Nanobody variants against hydrolase Cof

The target was hydrolase Cof from Eubacteriales. The site lay across a group of strands with their adjoining loops and a neighboring helix, where hydrophobic side chains sat among charged and polar ones.

Target sequence: MKYKLIAADMDGTLLNSEGKISPKTSKAIKKAVDMGVVFTVSSGRPIQGILKYGEFLPLNFPAITYNGAMIVNPENNEILFHKALEKDDALKILKLGEERSVTICLWCENQLFVNRIDERVNKYKRLSGVEPILIDSKEALAEKGVTKILWYDDTEKIKSFQETLQKESFNEVTFCTSKPEFLEFFNSGVSKAAAMEFLGKLYGIKVEEMIAIGDGDNDLAMIEYAGLGISMENGSEKVKKAAGYITASNDNNGVALAIEKFILNHI

Starting design, a 117-residue nanobody (VHH): QWQLVESGGGLVQAGGSLRLSCTASGFILYEYIAGWYRQTAGNEREWVAFITRRQFTLYADSVKGRFTISRDNAKNTVYLQMNSLKPEDTAVYYCAALSTRRPDLSWGQGTPVTVSS

Backbone model:
Amino acid sequence: MKYKLIAADMDGTLLNSEGKISPKTSKAIKKAVDMGVVFTVSSGRPIQGILKYGEFLPLNFPAITYNGAMIVNPENNEILFHKALEKDDALKILKLGEERSVTICLWCENQLFVNRIDERVNKYKRLSGVEPILIDSKEALAEKGVTKILWYDDTEKIKSFQETLQKESFNEVTFCTSKPEFLEFFNSGVSKAAAMEFLGKLYGIKVEEMIAIGDGDNDLAMIEYAGLGISMENGSEKVKKAAGYITASNDNNGVALAIEKFILNHI
Amino acid sequence: QWQLVESGGGLVQAGGSLRLSCTASGFILYEYIAGWYRQTAGNEREWVAFITRRQFTLYADSVKGRFTISRDNAKNTVYLQMNSLKPEDTAVYYCAALSTRRPDLSWGQGTPVTVSS
């Protein structure tokens, strides 16, 4: 069997436009797993946002969370790999955010911490499905290992902050927007590709034996890394150009069709 | 100096059993994910089983129900109990420790297992 691992994004890939995993996709994944394929979700979501799909996905393999910052065992929520922000970087990001009066959402040990309870936090709670906790000690959280920090503010303010932050000196920080109102900070070593490398070492699976399936620019690294990168039809132009194959859209069972083509029909 | 040393390999008849041991020196093994891997002649190294820091175990489908990974933290040792052995299980078996903070592996030297039909 040529391919031994599949990493698949959730939003826009495994999930259709209704936010569901189709029965055809669920069945194709199960058949691949029954043949001995390691199937991992590769998502920007925390583990909580993946676990709720457990009726439709085989969640007995480590999951890539926070775009590669953390790999979690879904069976017991054990953290198997964590590339946290360095302590000084996390403290600096918190300080800079407070100076700018932004709403801060901080992820540590799969819990959500916030600098204040406001309408933005209430919206983020609905999005994440996780109850926020007021930050008590920044130092204690930074010492435990902060996975991701998110600044939530008006779109124009976020755009301005990106420009002014270019003057700041960090040890190992990457920042980007996931939505126009979100500025996200994580360790510069974080990527979905780096997380796939960890799983490859854990399972003894070579890069040429891996499939990556995605649609967004945050999937580009894993699509370029894997021996076979697959873009959804609904994927961005960058992802389609980088992929070795374009499957159907998330609304037309693209993941199922890719698994059928590259795993199930290779007798 | 960090070392993993495998032992317990040998020749066994099909249907038989062996217990492999892997002892770490120079570091605390239970702070890592510990695993067993094997390499058959002419093939790539393949994963067999791993055990996490919280002692969660996972097995390759080809060995599930026949092999058991365990560890003894006081002895800084991880074990692989191999039952109902098949000729297909013939391989050199390697122990490895995987860091939970970097994608680095530390490997042992391997212990050969031969299963005769």

Every structure and outcome here came from a computer model of the interface, and none was measured at the bench. Residues are numbered sequentially along each chain, not by an antibody scheme.

In the starting design, the binder's CDR2 lay along the target's Asn73 to Leu80 stretch and reached the helix at Leu202 and Tyr203. CDR1 touched target Leu80, CDR3 spanned from target His82 to Lys201, and framework residues met the helix end and target Lys206. Each variant was compared with the parent sequence, meaning the best design at that point.

1. With leucine in place of Phe56 in CDR2 and phenylalanine in place of Arg101 in CDR3, the variant was far less likely to bind, by the model. Phe56 had rested against target Asn73 and Glu75, while Arg101 had only grazed target Phe81, His82 and Lys83. The variant could not be placed reliably on the target, so its contacts offered no explanation, and neither edit could be blamed alone. Both were dropped.

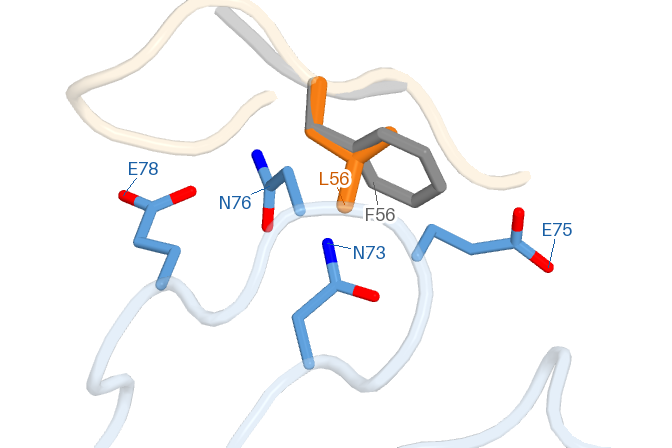
Leucine (orange) in place of Phe56 (gray), overlaid on the parent's pose, with target Asn73, Glu75, Asn76 and Glu78 in blue. The close-ups each come from a single predicted structure, whose polar contacts are dashed; the text follows the consensus of the predictions, so the two can differ.

2. Asparagine in place of Ile33 in CDR1 sent computed binding sharply down. Isoleucine had packed against target Leu80, whereas the variant had no dependable bound arrangement. A polar amide was probably a poor partner for that hydrophobic surface, and Ile33 stayed.

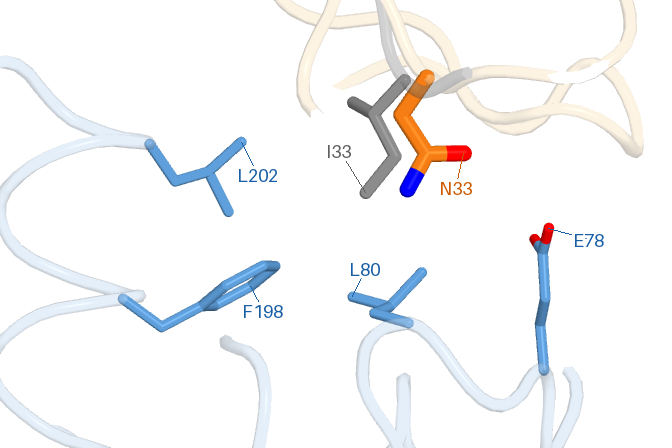
Asparagine in place of Ile33, overlaid on the parent's pose, with target Glu78, Leu80, Phe198 and Leu202.

3. Threonine in place of Arg102 in CDR3 was computed to be strongly favorable. Arginine had brushed target Phe81, and threonine made similarly faint contact with target Phe81, Lys83 and Phe198. Elsewhere, binder Ile33, Trp47 and Leu58 gained packing on target Phe198, Gly204 and Leu202, respectively, while binder Tyr37, Glu44 and Phe50 gave up contacts. Removing a long, charged side chain may have let the loop settle better, although the direct contacts did not explain so large a gain. This variant became the parent sequence.

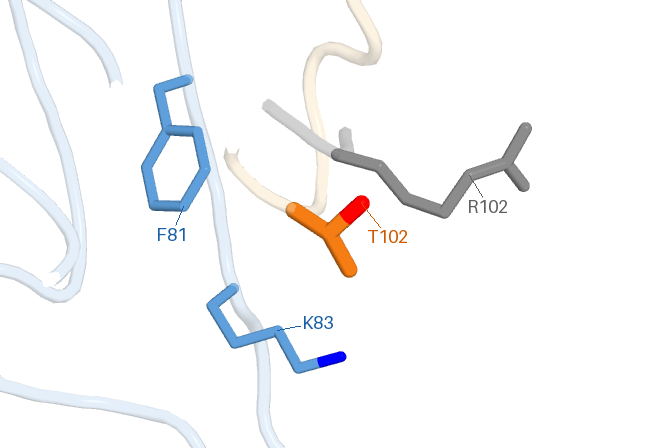
Threonine in place of Arg102, beside target Phe81 and Lys83.

4. Lysine in place of Leu58 in CDR2, together with methionine in place of Leu105 in CDR3, raised computed binding. Position 58 exchanged packing on target Leu202 and Tyr203 for a hydrogen bond to the backbone of target Asn60, a contact suited to lysine's long reach and terminal amine. Methionine lay against target Lys201, as leucine had. The contacts that binder Tyr37, Glu44 and Phe50 had lost also returned. This comparison did not separate the edits, and both were carried into the new parent sequence.

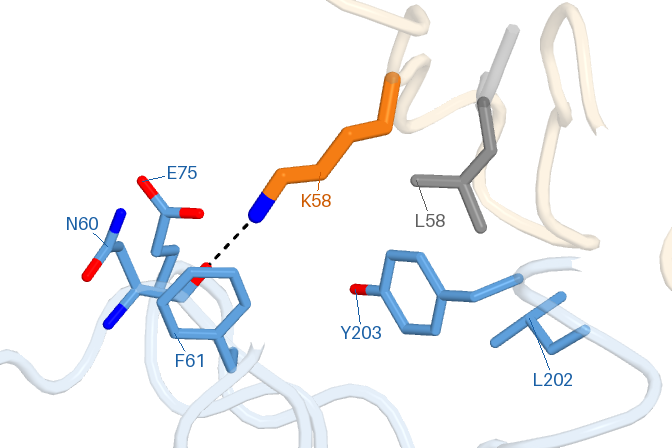
Lysine in place of Leu58, with target Asn60, Phe61, Glu75, Leu202 and Tyr203.

5. Isoleucine in place of Lys58 made the variant much less likely to bind, by the model. The hydrogen bond to target Asn60 disappeared, and isoleucine leaned on target Leu202 and Tyr203, much as leucine once had. Binder Tyr37 also lost its hydrogen bond to the backbone of target Leu202. This single edit suggested that a polar link to the loop was worth more here than added hydrophobic contact with the helix. Lys58 was retained.

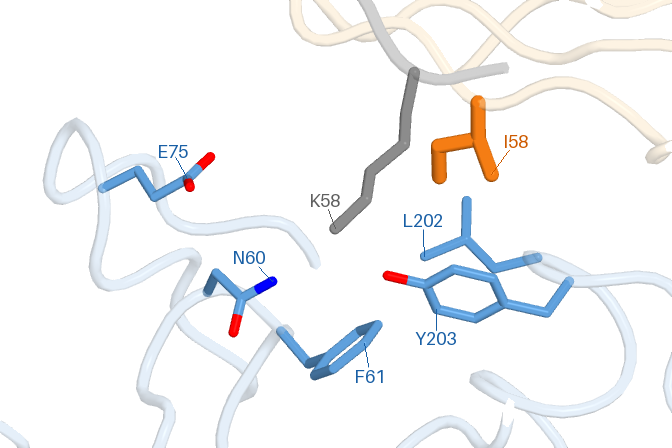
Isoleucine in place of Lys58, with target Asn60, Leu202 and Tyr203.

6. Serine in place of Phe56 and lysine in place of Arg101 left computed binding about level. The ring's packing on target Asn73 and Glu75 gave way to glancing contacts, and lysine stayed at the edge of target Phe81, His82 and Lys83, like arginine. An aromatic ring at position 56 therefore seemed dispensable in this background. The parent sequence was unchanged.

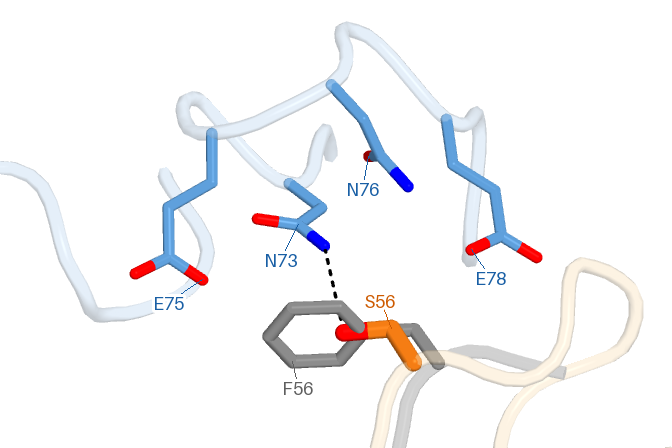
Serine in place of Phe56, near target Asn73, Glu75, Asn76 and Glu78.

7. Glutamine in place of Arg101 was computed to be neutral. Both side chains only skimmed target Phe81, His82 and Lys83, so the positive charge at this CDR3 position appeared to contribute little. The edit was not carried forward.

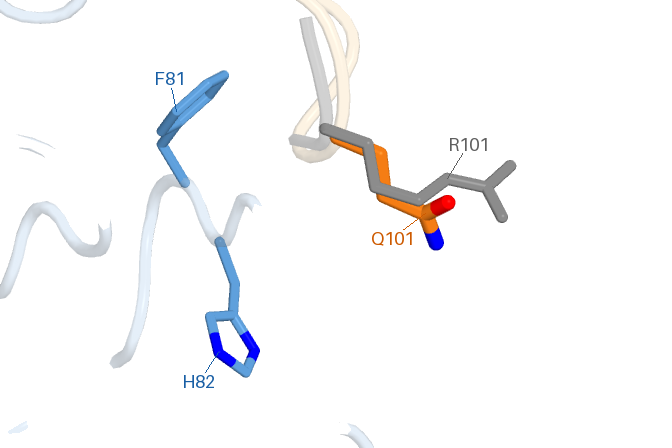
Glutamine in place of Arg101, near target Phe81 and His82.

8. With glycine in place of Phe50 in CDR2, computed binding fell steeply. The phenyl ring had covered Leu202 and Tyr203 on the target helix, and glycine kept no consistent contact with the target. Removing the side chain probably left a gap in the hydrophobic center of the interface and may also have loosened the binder's backbone. Phe50 stayed.

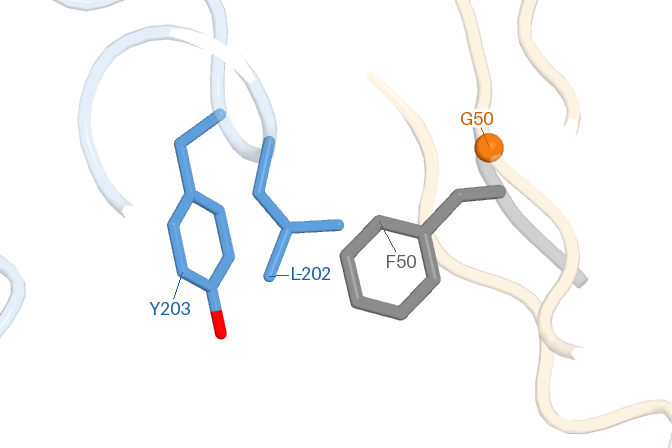
Glycine in place of Phe50, opposite target Leu202 and Tyr203.

9. A variant with glutamine in place of Arg54 in CDR2 and threonine in place of Arg101 was about as likely to bind as the parent sequence, by the model. Gln54 lost arginine's hydrogen bond to the backbone of target Asn76, but kept both the packing and the main-chain hydrogen bond with target Glu78. Thr101 remained peripheral. The Asn76 bond thus appeared expendable, and neither edit was adopted.

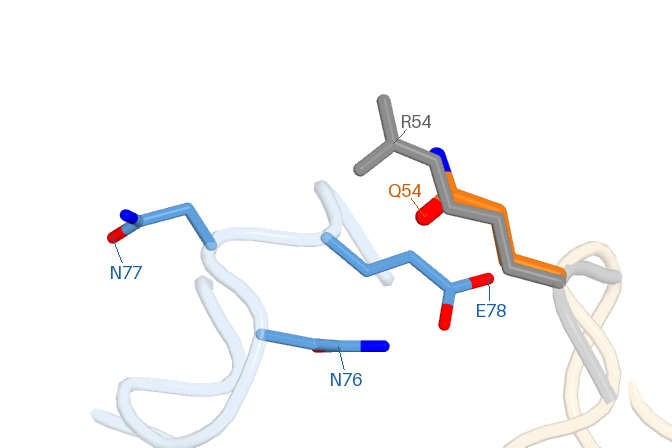
Glutamine in place of Arg54, with target Asn76, Asn77 and Glu78.

10. Glycine in place of Arg54 and threonine in place of Phe56 made little difference to computed binding. Even without a side chain, position 54 held its backbone hydrogen bond to target Glu78, though it lost its other contacts and binder Thr52 no longer packed on that glutamate. Thr56 replaced the ring's packing with hydrogen bonds to target Asn73 and Asn76. Those may have offset the losses, or position 54 may have mattered mainly for its backbone. The parent sequence stood.

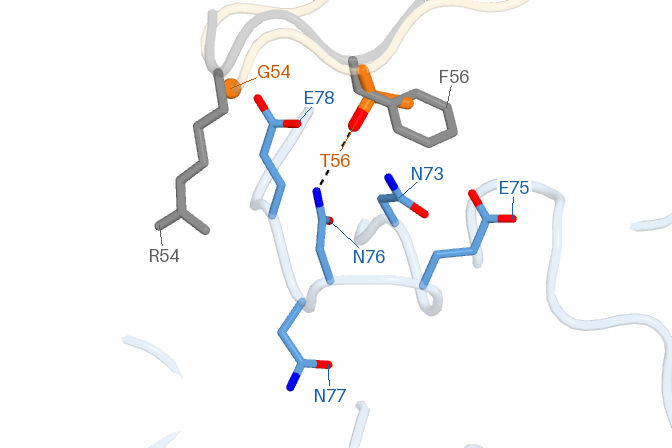
Threonine in place of Phe56 and glycine in place of Arg54, with target Asn73, Glu75, Asn76 and Glu78.

11. With glutamine in place of Thr52 in CDR2 and asparagine in place of Pro103 in CDR3, computed binding held roughly steady. Glutamine preserved threonine's hydrogen bond to target Glu78 and its packing on Glu78 and Leu80, and also bonded to target Asn73. Asn103 lost proline's contact with target Glu197 but kept the packing on Phe198 and the backbone hydrogen bond to Lys201. The added contacts brought no net gain, and both edits were set aside.

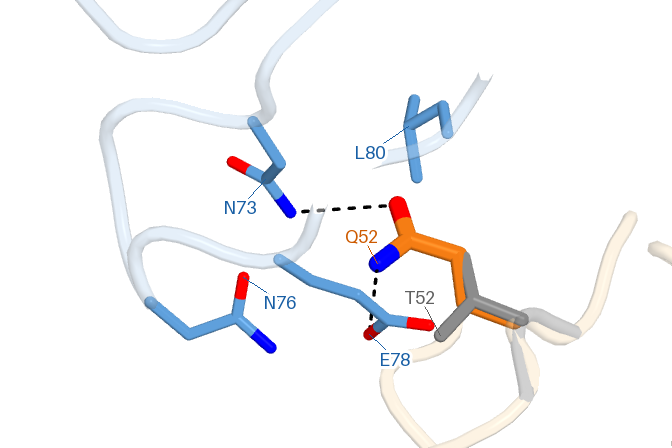
Glutamine in place of Thr52, with target Asn73, Asn76, Glu78 and Leu80.

12. Tryptophan in place of Thr52 was computed to be strongly unfavorable. The indole packed against target Glu78 and Leu80, and the residue bonded to the backbone of target Ile79, but the hydrogen bond to Glu78 was gone. Binder Arg53 and Arg54 also lost their backbone bonds to that glutamate, and Arg54 its bond to target Asn76. The bulky ring probably displaced the CDR2 turn from the carboxylate, at a cost that new packing did not repay. Thr52 was kept.

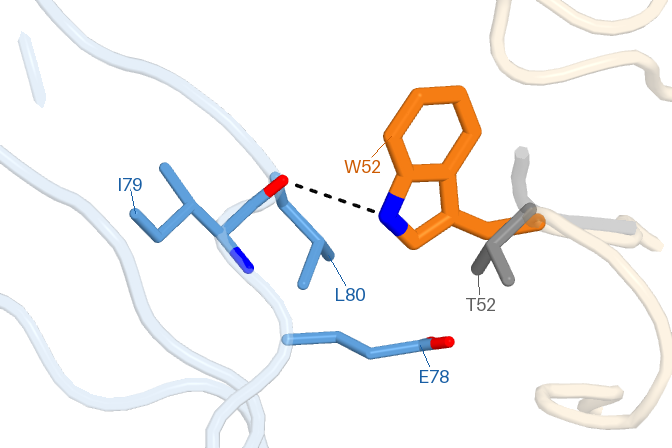
Tryptophan in place of Thr52, with target Glu78, Ile79 and Leu80.

13. Valine in place of Leu98 in CDR3 left computed binding essentially unchanged. Leucine had touched both Phe198 and Leu202 on the target helix, while the shorter valine reached only Phe198. A smaller hydrophobic side chain seemed sufficient, but it offered no advantage and was not adopted.

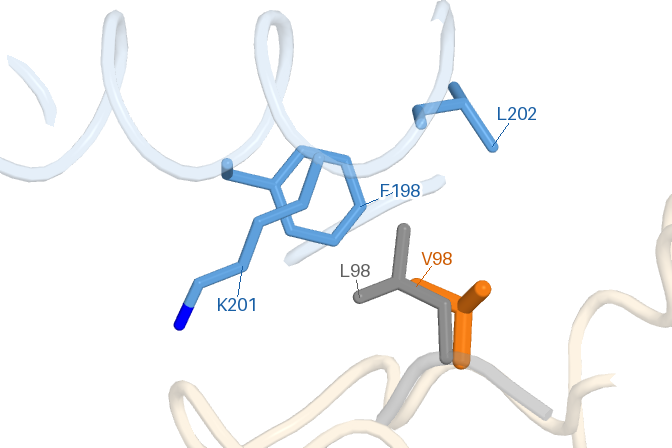
Valine in place of Leu98, with target Phe198, Lys201 and Leu202.

14. Lysine in place of Pro103 made the variant neither clearly more nor less likely to bind, by the model. Lysine kept proline's contacts with target Glu197, Phe198 and Lys201, and added packing on target Phe81 and Ala194 and a salt bridge to Glu197. The cost of ordering and desolvating a flexible, charged side chain may have cancelled those gains. Pro103 remained.

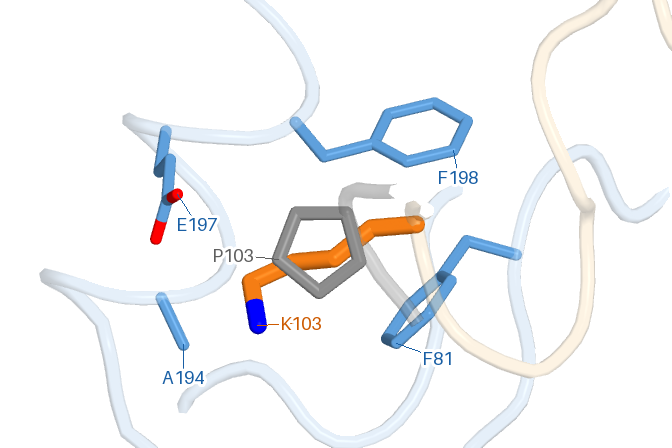
Lysine in place of Pro103, with target Phe81, Ala194, Glu197 and Phe198.

15. Phenylalanine in place of Ile33 lowered computed binding by a large margin. The ring maintained the packing on target Leu80 and extended it to target Leu202, so the contacts alone did not account for the drop. One possibility was that the space between strand and helix fitted a compact aliphatic group better than a rigid ring. The edit was discarded.

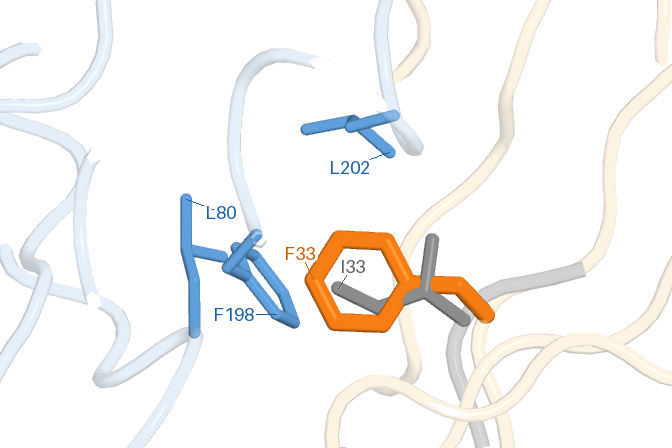
Phenylalanine in place of Ile33, with target Leu80, Phe198 and Leu202.

16. Histidine in place of Thr52, paired with isoleucine in place of Pro103, was computed to be highly unfavorable. Both new residues reproduced the contacts of those they replaced, including the hydrogen bond from position 52 to target Glu78. However, binder Arg53 and Arg54 lost their backbone bonds to that glutamate, and Arg54 its bond to target Asn76. The resemblance to the tryptophan variant pointed toward the ring at position 52, although a contribution from Ile103 could not be excluded. Neither edit was kept.

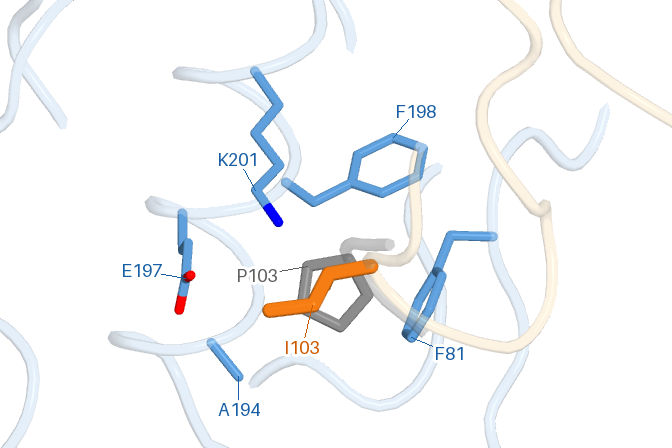
Isoleucine in place of Pro103, with target Phe81, Glu197, Phe198 and Lys201.

The best design overall was variant 4, which carried lysine in place of Leu58, threonine in place of Arg102 and methionine in place of Leu105. By the model, it was far more likely to bind than the starting design, and its interface was predicted with confidence.

Final sequence: QWQLVESGGGLVQAGGSLRLSCTASGFILYEYIAGWYRQTAGNEREWVAFITRRQFTKYADSVKGRFTISRDNAKNTVYLQMNSLKPEDTAVYYCAALSTRTPDMSWGQGTPVTVSS

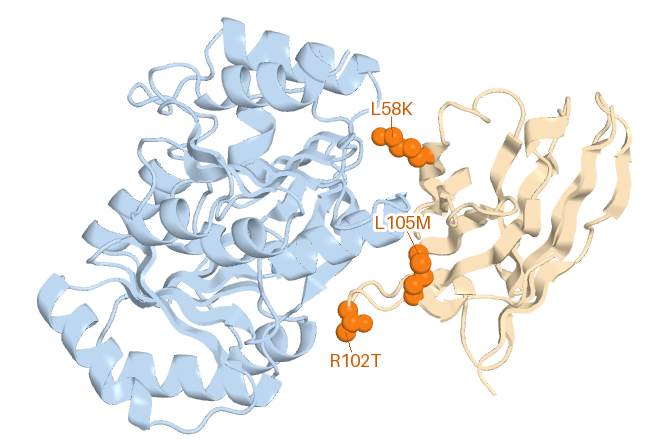
The whole final complex, with the target in pale blue, the binder in pale orange and the side chains that differ from the start as orange spheres.

The predictions favored a binder with a hydrophobic center and well-placed polar contacts around it. In the center, binder Ile33 met target Leu80, and binder Phe50 covered target Leu202 and Tyr203, while either leucine or valine at binder position 98 served against target Phe198. Around it, the model preferred lysine at binder position 58, reaching the backbone of target Asn60, and threonine over arginine at 102. It also favored a polar residue without a ring at 52, which left the backbone of binder positions 53 and 54 bonded to target Glu78. Binder Tyr37, Glu44, Trp47 and Thr100 made further contacts but were never varied, and Met105 was never tested alone.

Binder positions 54, 56, 101 and 103 accepted several side chains with little predicted change, although leucine at 56 combined with phenylalanine at 101 fared badly. The predictions argued against asparagine or phenylalanine at 33, removal of the ring at 50, a bulky ring at 52 and a branched hydrophobic residue at 58. Preserving the central fit and the hydrogen bonds around target Glu78 appeared to matter more than simply adding contacts.